# Substitutions in a minibinder against a SnoaL-like protein

Our target was a SnoaL-like domain-containing protein from Actinomycetes.

Target sequence: MPLSADDRVAIHELVALHGHLMDDGAFDRLSELFTDDVAYDVTAYGFGVLRGHEAITEAARALGDGNPLGHHVTNVVVVEDPDGTVRARSKGLGVQADGSLGTVVYEDVVRRAATGWRIDRRRVVPRRRPLHP

Starting binder sequence: MRKKAKNIDEALDKFSEEEFKEELKEFKKKFEKNNGEEITDDEAYINFVVFIAYLYGGDKEEGFERAAEILEKRKQ

Backbone model:
Amino acid sequence: MPLSADDRVAIHELVALHGHLMDDGAFDRLSELFTDDVAYDVTAYGFGVLRGHEAITEAARALGDGNPLGHHVTNVVVVEDPDGTVRARSKGLGVQADGSLGTVVYEDVVRRAATGWRIDRRRVVPRRRPLHP
Amino acid sequence: MRKKAKNIDEALDKFSEEEFKEELKEFKKKFEKNNGEEITDDEAYINFVVFIAYLYGGDKEEGFERAAEILEKRKQ
């Protein structure tokens, strides 16, 4: 089924909601963001691939004060592959308590579940060099 | 909470040998739980140093490169 305009809006809101829920520490609401069997790839940060909501929660809590104060999600582009796979690519701007900034790319595979769109796979890609892949 | 370091080597130097060993052991245990698979001691070390670079001082890429460097020297 081709993506509707409403589907694209829902996916944009989904990736934005991630920033709000993380900032709020709303770990009891991860089912609004992620499929039950989500693979959350944070190998770039030394955590490997977190599998499921409990692993995501534990990793966030282990970072403690190292978590950004703000997760700002922008530059959302949604693409449907020829095989029907829906991908979202967005930027994450992390604002730290000391005012420092980090920038990442979120590479997502999203899936329509019974109650809306969910992130099924996410890869977090830090940006280290300008004008570089 | 440790003070931020200028680079990964300074961050690593803030650990005593016993403190580092203990924290690495706990890190490996949690890593394996959250990933659903066991990893080697070398893999745990690399990931732990990357994590240290993220939290305490240094570029995450620097942490990976430094850990790989250290492990390579230990094998010679």

All structures and outcomes here were predicted rather than measured, and real binding may differ.

## 1. N47I/K60F

We begin with binder residues N47 and K60, which rested against the target's G46 and Y45, respectively. Should the binder carry N47I/K60F, the prediction ran, its affinity would fall steeply. No reliable bound arrangement emerged, and neither substitution could be blamed alone. The start remained the running best.

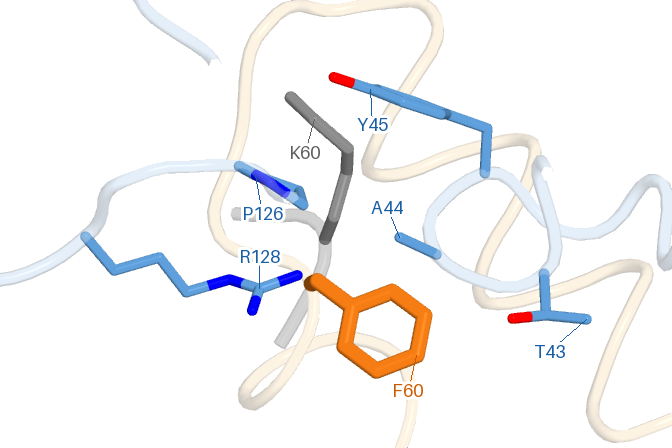
K60F overlaid on the earlier pose, with the old side chain gray, the new one orange, and target residues, including Y45 and R128, blue. In every panel, a dashed line is a polar contact in that particular model; the text goes by what most predictions agree on, which may be fewer bonds.

## 2. G36Q

G36, in a binder loop, had no lasting contact with the target. G36Q, compared with the running best, was predicted to enhance affinity greatly. The glutamine lay against the target's R51, probably extending the interface where glycine had no side chain to offer. Although binder F31 lost touch with target G46, this candidate became the running best.

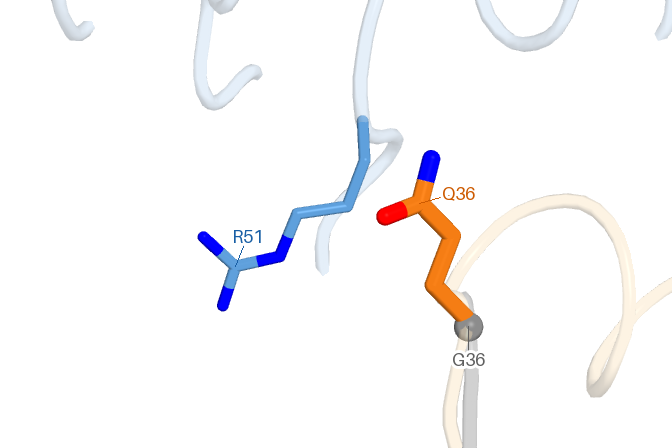
G36Q beside the target's R51.

## 3. N47W

Next came N47W, at the helix 3 position touching the target's G46. This candidate was predicted to bind far more weakly than the running best. It could not be placed with confidence, perhaps because tryptophan was too bulky so near the target's backbone.

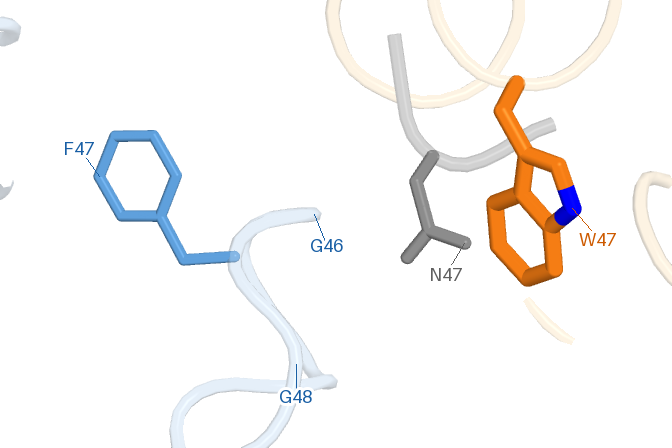
N47W overlaid on the earlier pose, with target G46, F47 and G48.

## 4. V50G/L55V

Further along helix 3, V50 met the target's Y45 and G46, and L55 met its L63. V50G/L55V was flagged as probably looser than the running best. The new residues only grazed target Y45 and L63, respectively. That thinner packing may have outweighed a new hydrogen bond from binder N35 to target R51 and a contact from binder F64 to target G46.

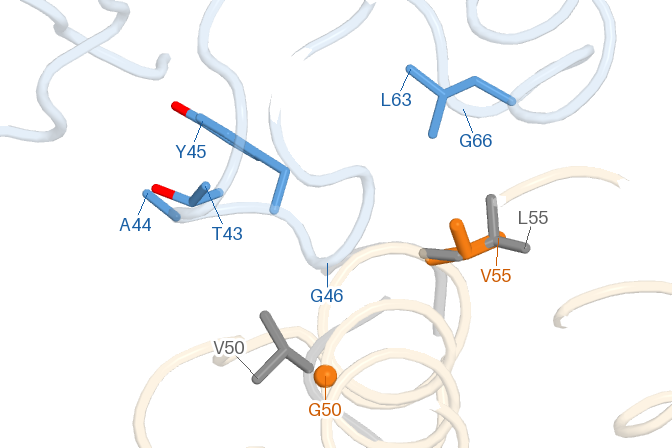
V50G/L55V with target Y45, G46 and L63.

## 5. F27L

F27, in the binder's helix 2, only brushed the target's G46. Given F27L, the binder was expected to bind much worse. No dependable complex appeared. So faint a contact hardly explained this, and the ring may instead have supported the binder's own fold.

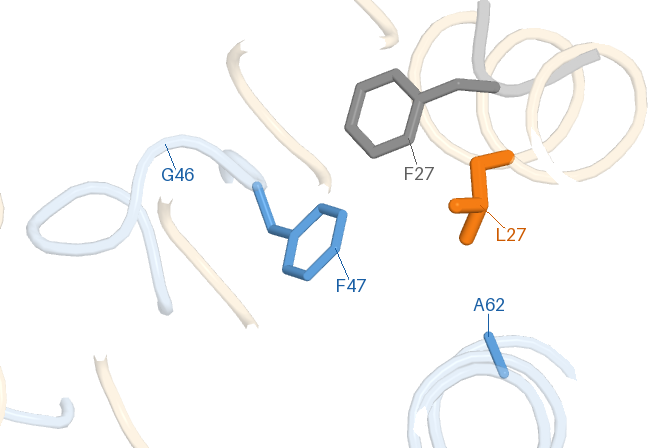
F27L near target G46, F47 and A62.

## 6. F27V

F27V put a small, branched side chain in place of that same ring near target G46. The predicted direction for binding was sharply downward. Again the binder's placement was uncertain, suggesting that hydrophobicity alone could not replace phenylalanine's size and shape.

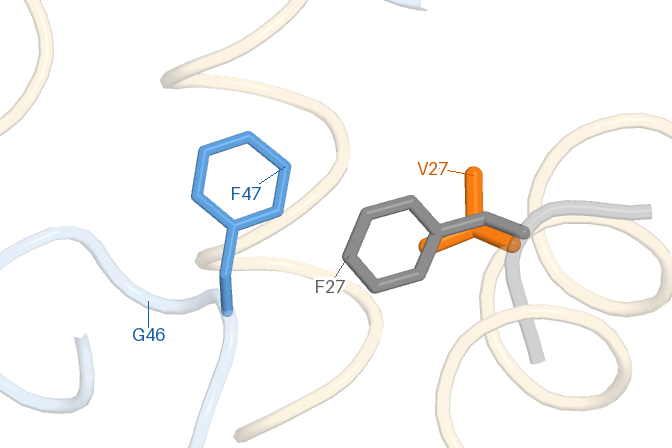
F27V near target G46 and F47.

## 7. Q36W/E61Q

Binder Q36 leaned on target R51, while E61, in helix 4, lay against target R128 and formed a salt bridge with it. Should the binder carry Q36W/E61Q, its affinity was expected to fall. Tryptophan kept the R51 contact, but glutamine let go of R128, and binder L55 left target L63. The missing charge was a plausible cause, though it was never tested alone.

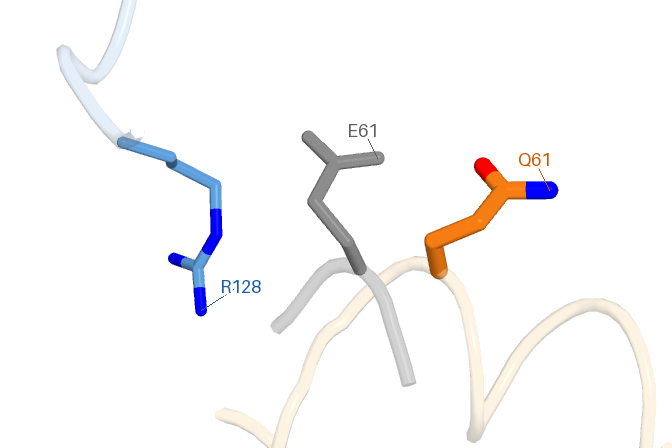
E61Q with the target's R128.

## 8. L55I

Back in helix 3, L55 sat against the target's L63. L55I, compared with the running best, was predicted to roughly preserve affinity. Isoleucine scarcely reached L63, so that contact seemed to contribute little. Leucine stayed.

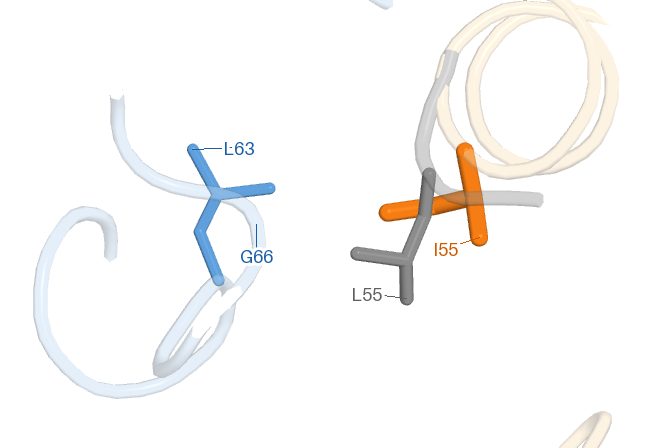
L55I with target L63 and G66.

## 9. Y54F

Y54F removed the hydroxyl from a binder ring nestled against the target's Y45 and L63. This candidate was computed to bind about as strongly as the running best. Phenylalanine kept those contacts, suggesting that the ring did the work. The substitution was not carried forward.

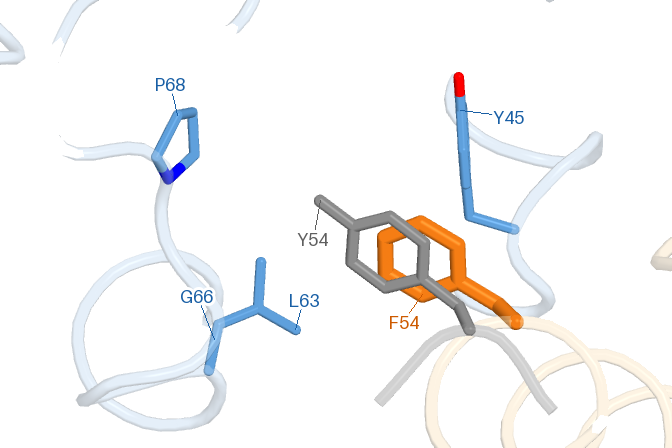
Y54F with target Y45, L63 and P68.

## 10. F51I/K60S

Binder F51 touched the target's F47 and L63, and binder K60 touched its Y45. F51I/K60S came out as probably tighter in the prediction and became the running best. I51 settled against target G46 and F47, while S60 hydrogen-bonded to target R128 and the backbone of A44. Binder Y54 also gained a hydrogen bond to target Q96. Smaller side chains may have allowed a closer fit, but the credit belonged to the pair.

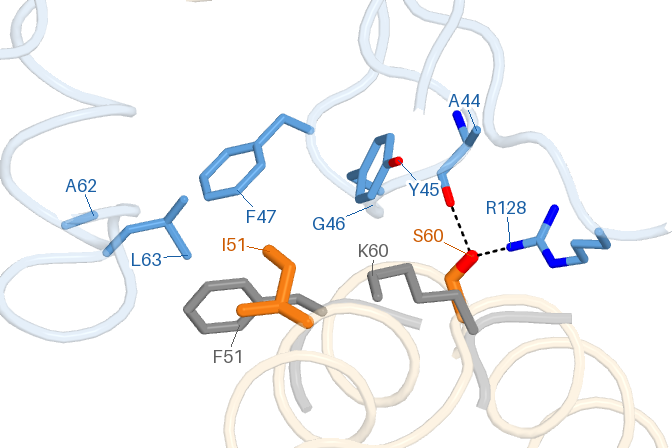
F51I/K60S with target A44, G46, F47 and R128.

## 11. I51V

What about trimming I51, now against the target's G46 and F47? Given I51V, the binder was expected to bind much as before. Valine covered the same residues, which apparently sufficed even though binder Y54 lost its bond to target Q96 and binder E61 its packing against target R128. Isoleucine stayed.

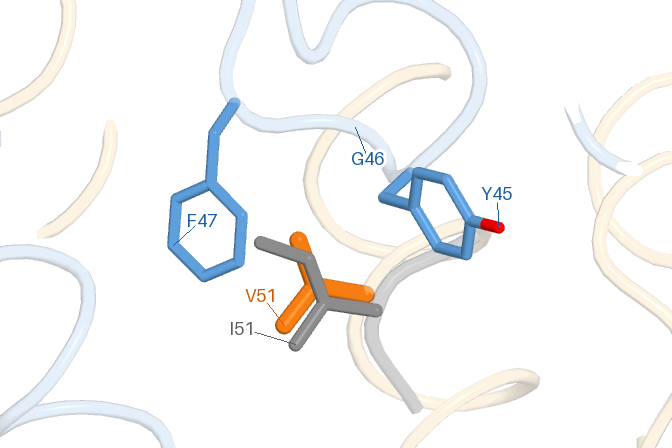
I51V with target Y45, G46 and F47.

## 12. F64L

F64, in the binder's helix 4, made no consistent target contact. For F64L, predicted binding pointed downward. Leucine just skimmed target R128, and binder E61 lost its salt bridge to that arginine. The ring may have helped position helix 4.

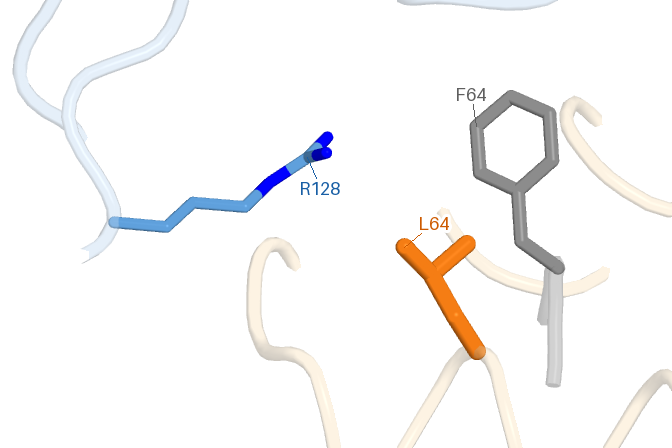
F64L near target R128, with the old binder overlaid on the new pose.

## 13. V50G

Now take V50G alone, removing the side chain that met the target's Y45 and G46. With this substitution, affinity was predicted to rise, and the candidate became the running best. Glycine hardly touched Y45, but binder S60 and F64 now pressed against that tyrosine, and S60 hydrogen-bonded to its backbone. Removing valine probably let helix 4 approach. In candidate 4, the same substitution had come with L55V and without F51I/K60S, so its value seemed to depend on its neighbours.

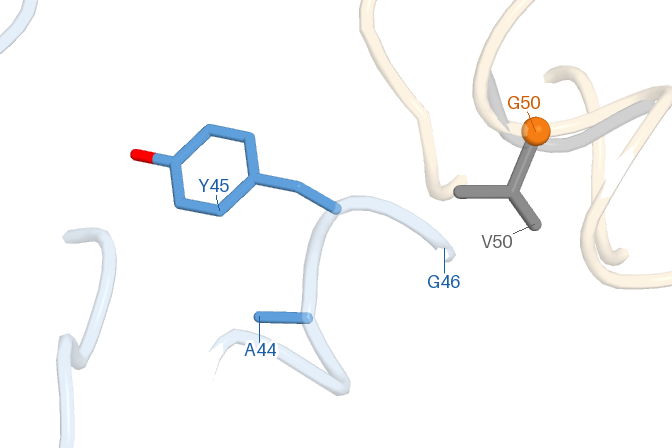
V50G with target A44, Y45 and G46.

## 14. E61D

By now, binder E61 lay against the target's R128 without a salt bridge. E61D, compared with the running best, was predicted to leave affinity about level. Aspartate did form the bridge, yet either acid seemed adequate here, and glutamate stayed.

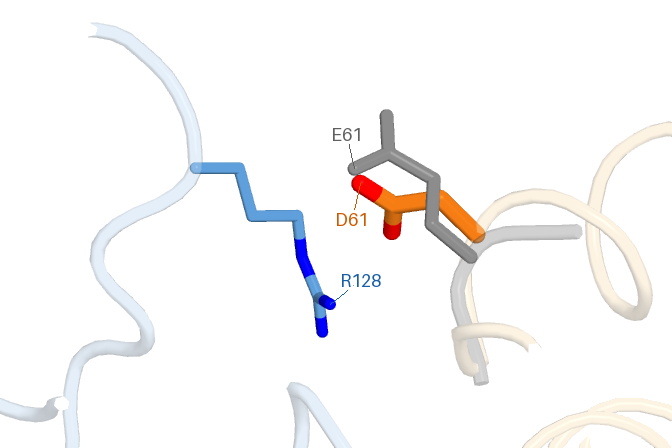
E61D with the target's R128.

## 15. F31Y/F64Y

F31Y/F64Y added hydroxyls to two binder rings: F31, against target F47 and G48, and F64, now against target A44, Y45 and G46. This candidate was modelled as binding far more weakly than the running best. Y31 kept its contacts. Y64 hydrogen-bonded to the target backbone at T43, A44 and G46 but left Y45, as did binder S60. The new bonds apparently could not repay that loss.

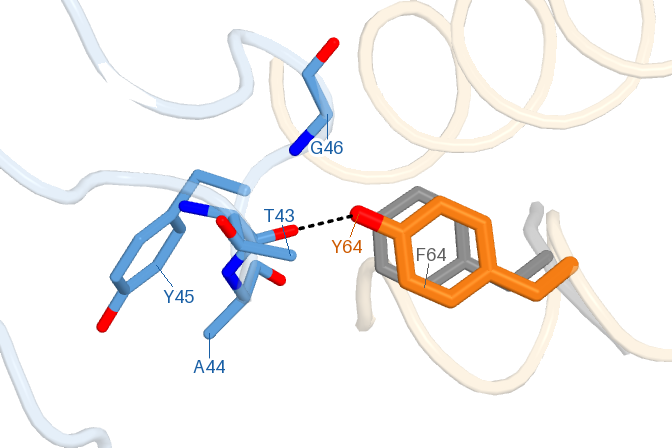
F64Y with target T43, A44, Y45 and G46.

## 16. F31Y

Taken alone, F31Y altered only the ring on the target's F47 and G48. Its predicted binding was probably indistinguishable from that of the running best. The contacts held, so the hydroxyl seemed tolerated, but phenylalanine stayed.

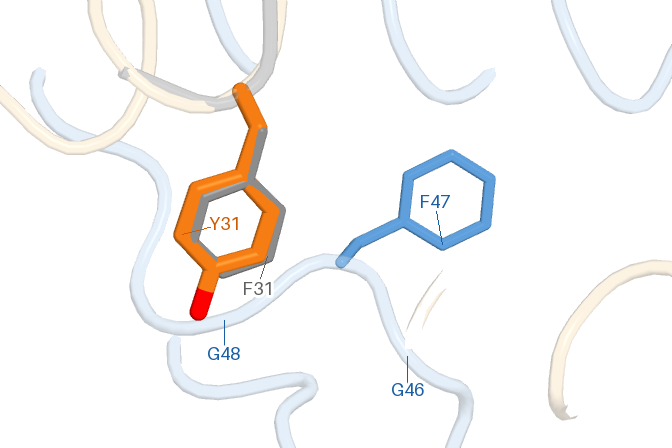
F31Y with target G46, F47 and G48.

## 17. F64Y

The other half of that pair changed the ring on the target's A44, Y45 and G46. Given F64Y, the binder was expected to bind worse. Tyrosine again traded Y45 packing for backbone hydrogen bonds, and binder S60 lost its bond to target Y45, which likely explained the cost. Here S60 still touched Y45, perhaps one reason the drop was smaller than for the pair.

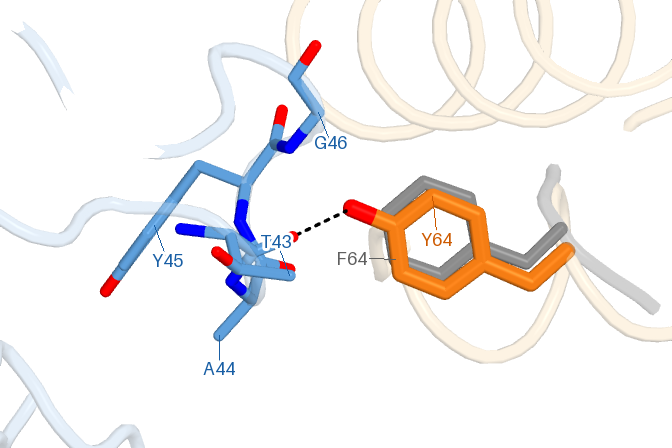
F64Y beside target T43, A44, Y45 and G46.

## 18. L55A

L55A cut back the binder leucine resting on the target's L63. Predicted binding moved in neither direction to speak of. Alanine only grazed target L63 and G66, again suggesting a dispensable contact. The running best was unchanged.

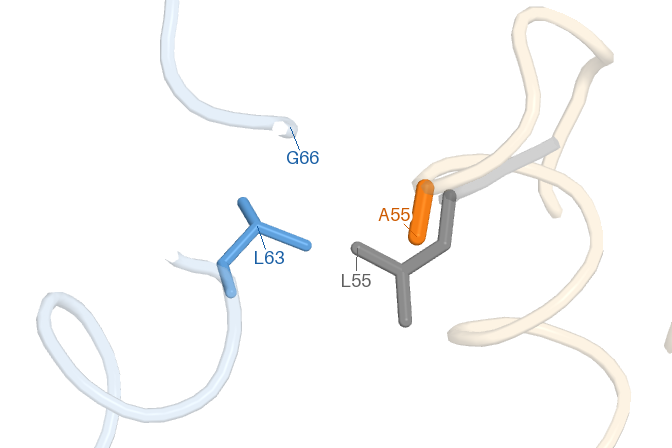
L55A with target L63 and G66.

## What this target wanted

The best design overall was candidate 13, carrying G36Q/V50G/F51I/K60S. It was predicted to bind far better than the start, with a confidently modelled interface.

Its sequence: MRKKAKNIDEALDKFSEEEFKEELKEFKKKFEKNNQEEITDDEAYINFVGIIAYLYGGDSEEGFERAAEILEKRKQ

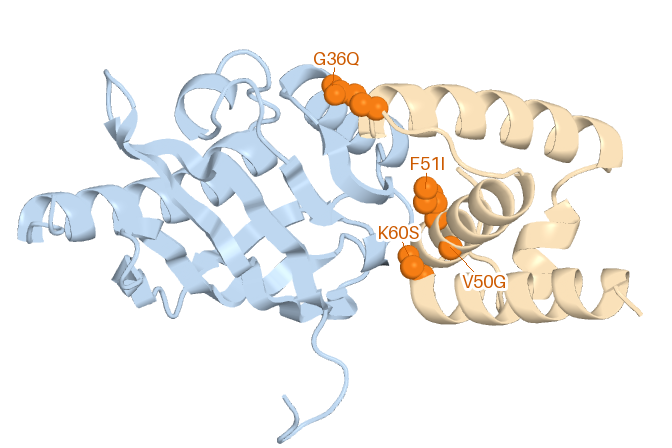
The whole final complex, with the target pale blue, the binder pale orange and side chains that differ from the start as orange spheres.

So what should we take away? The predictions favored a close fit around the target's A44 through R51. On one side, binder F31 covered target F47 and G48, binder N34 and N35 (never varied) hydrogen-bonded to the strand's backbone, and glutamine at 36 reached target R51. On the other, binder Y54, S60 and F64 gathered around target Y45.

That fit favored an aromatic ring at 54, phenylalanine at 64, and isoleucine or valine at 51 alongside serine at 60. With I51 and S60 present, glycine at 50 helped. Acidic residues at 59 and 61 suited the target's R128, while position 55 tolerated isoleucine or alanine.

The predictions argued against smaller aliphatic residues at 27, tryptophan at 47, leucine or tyrosine at 64 and, less certainly, removing the charge at 61. Extra hydrogen bonds were not favored when they cost the binder its hold on the target's Y45.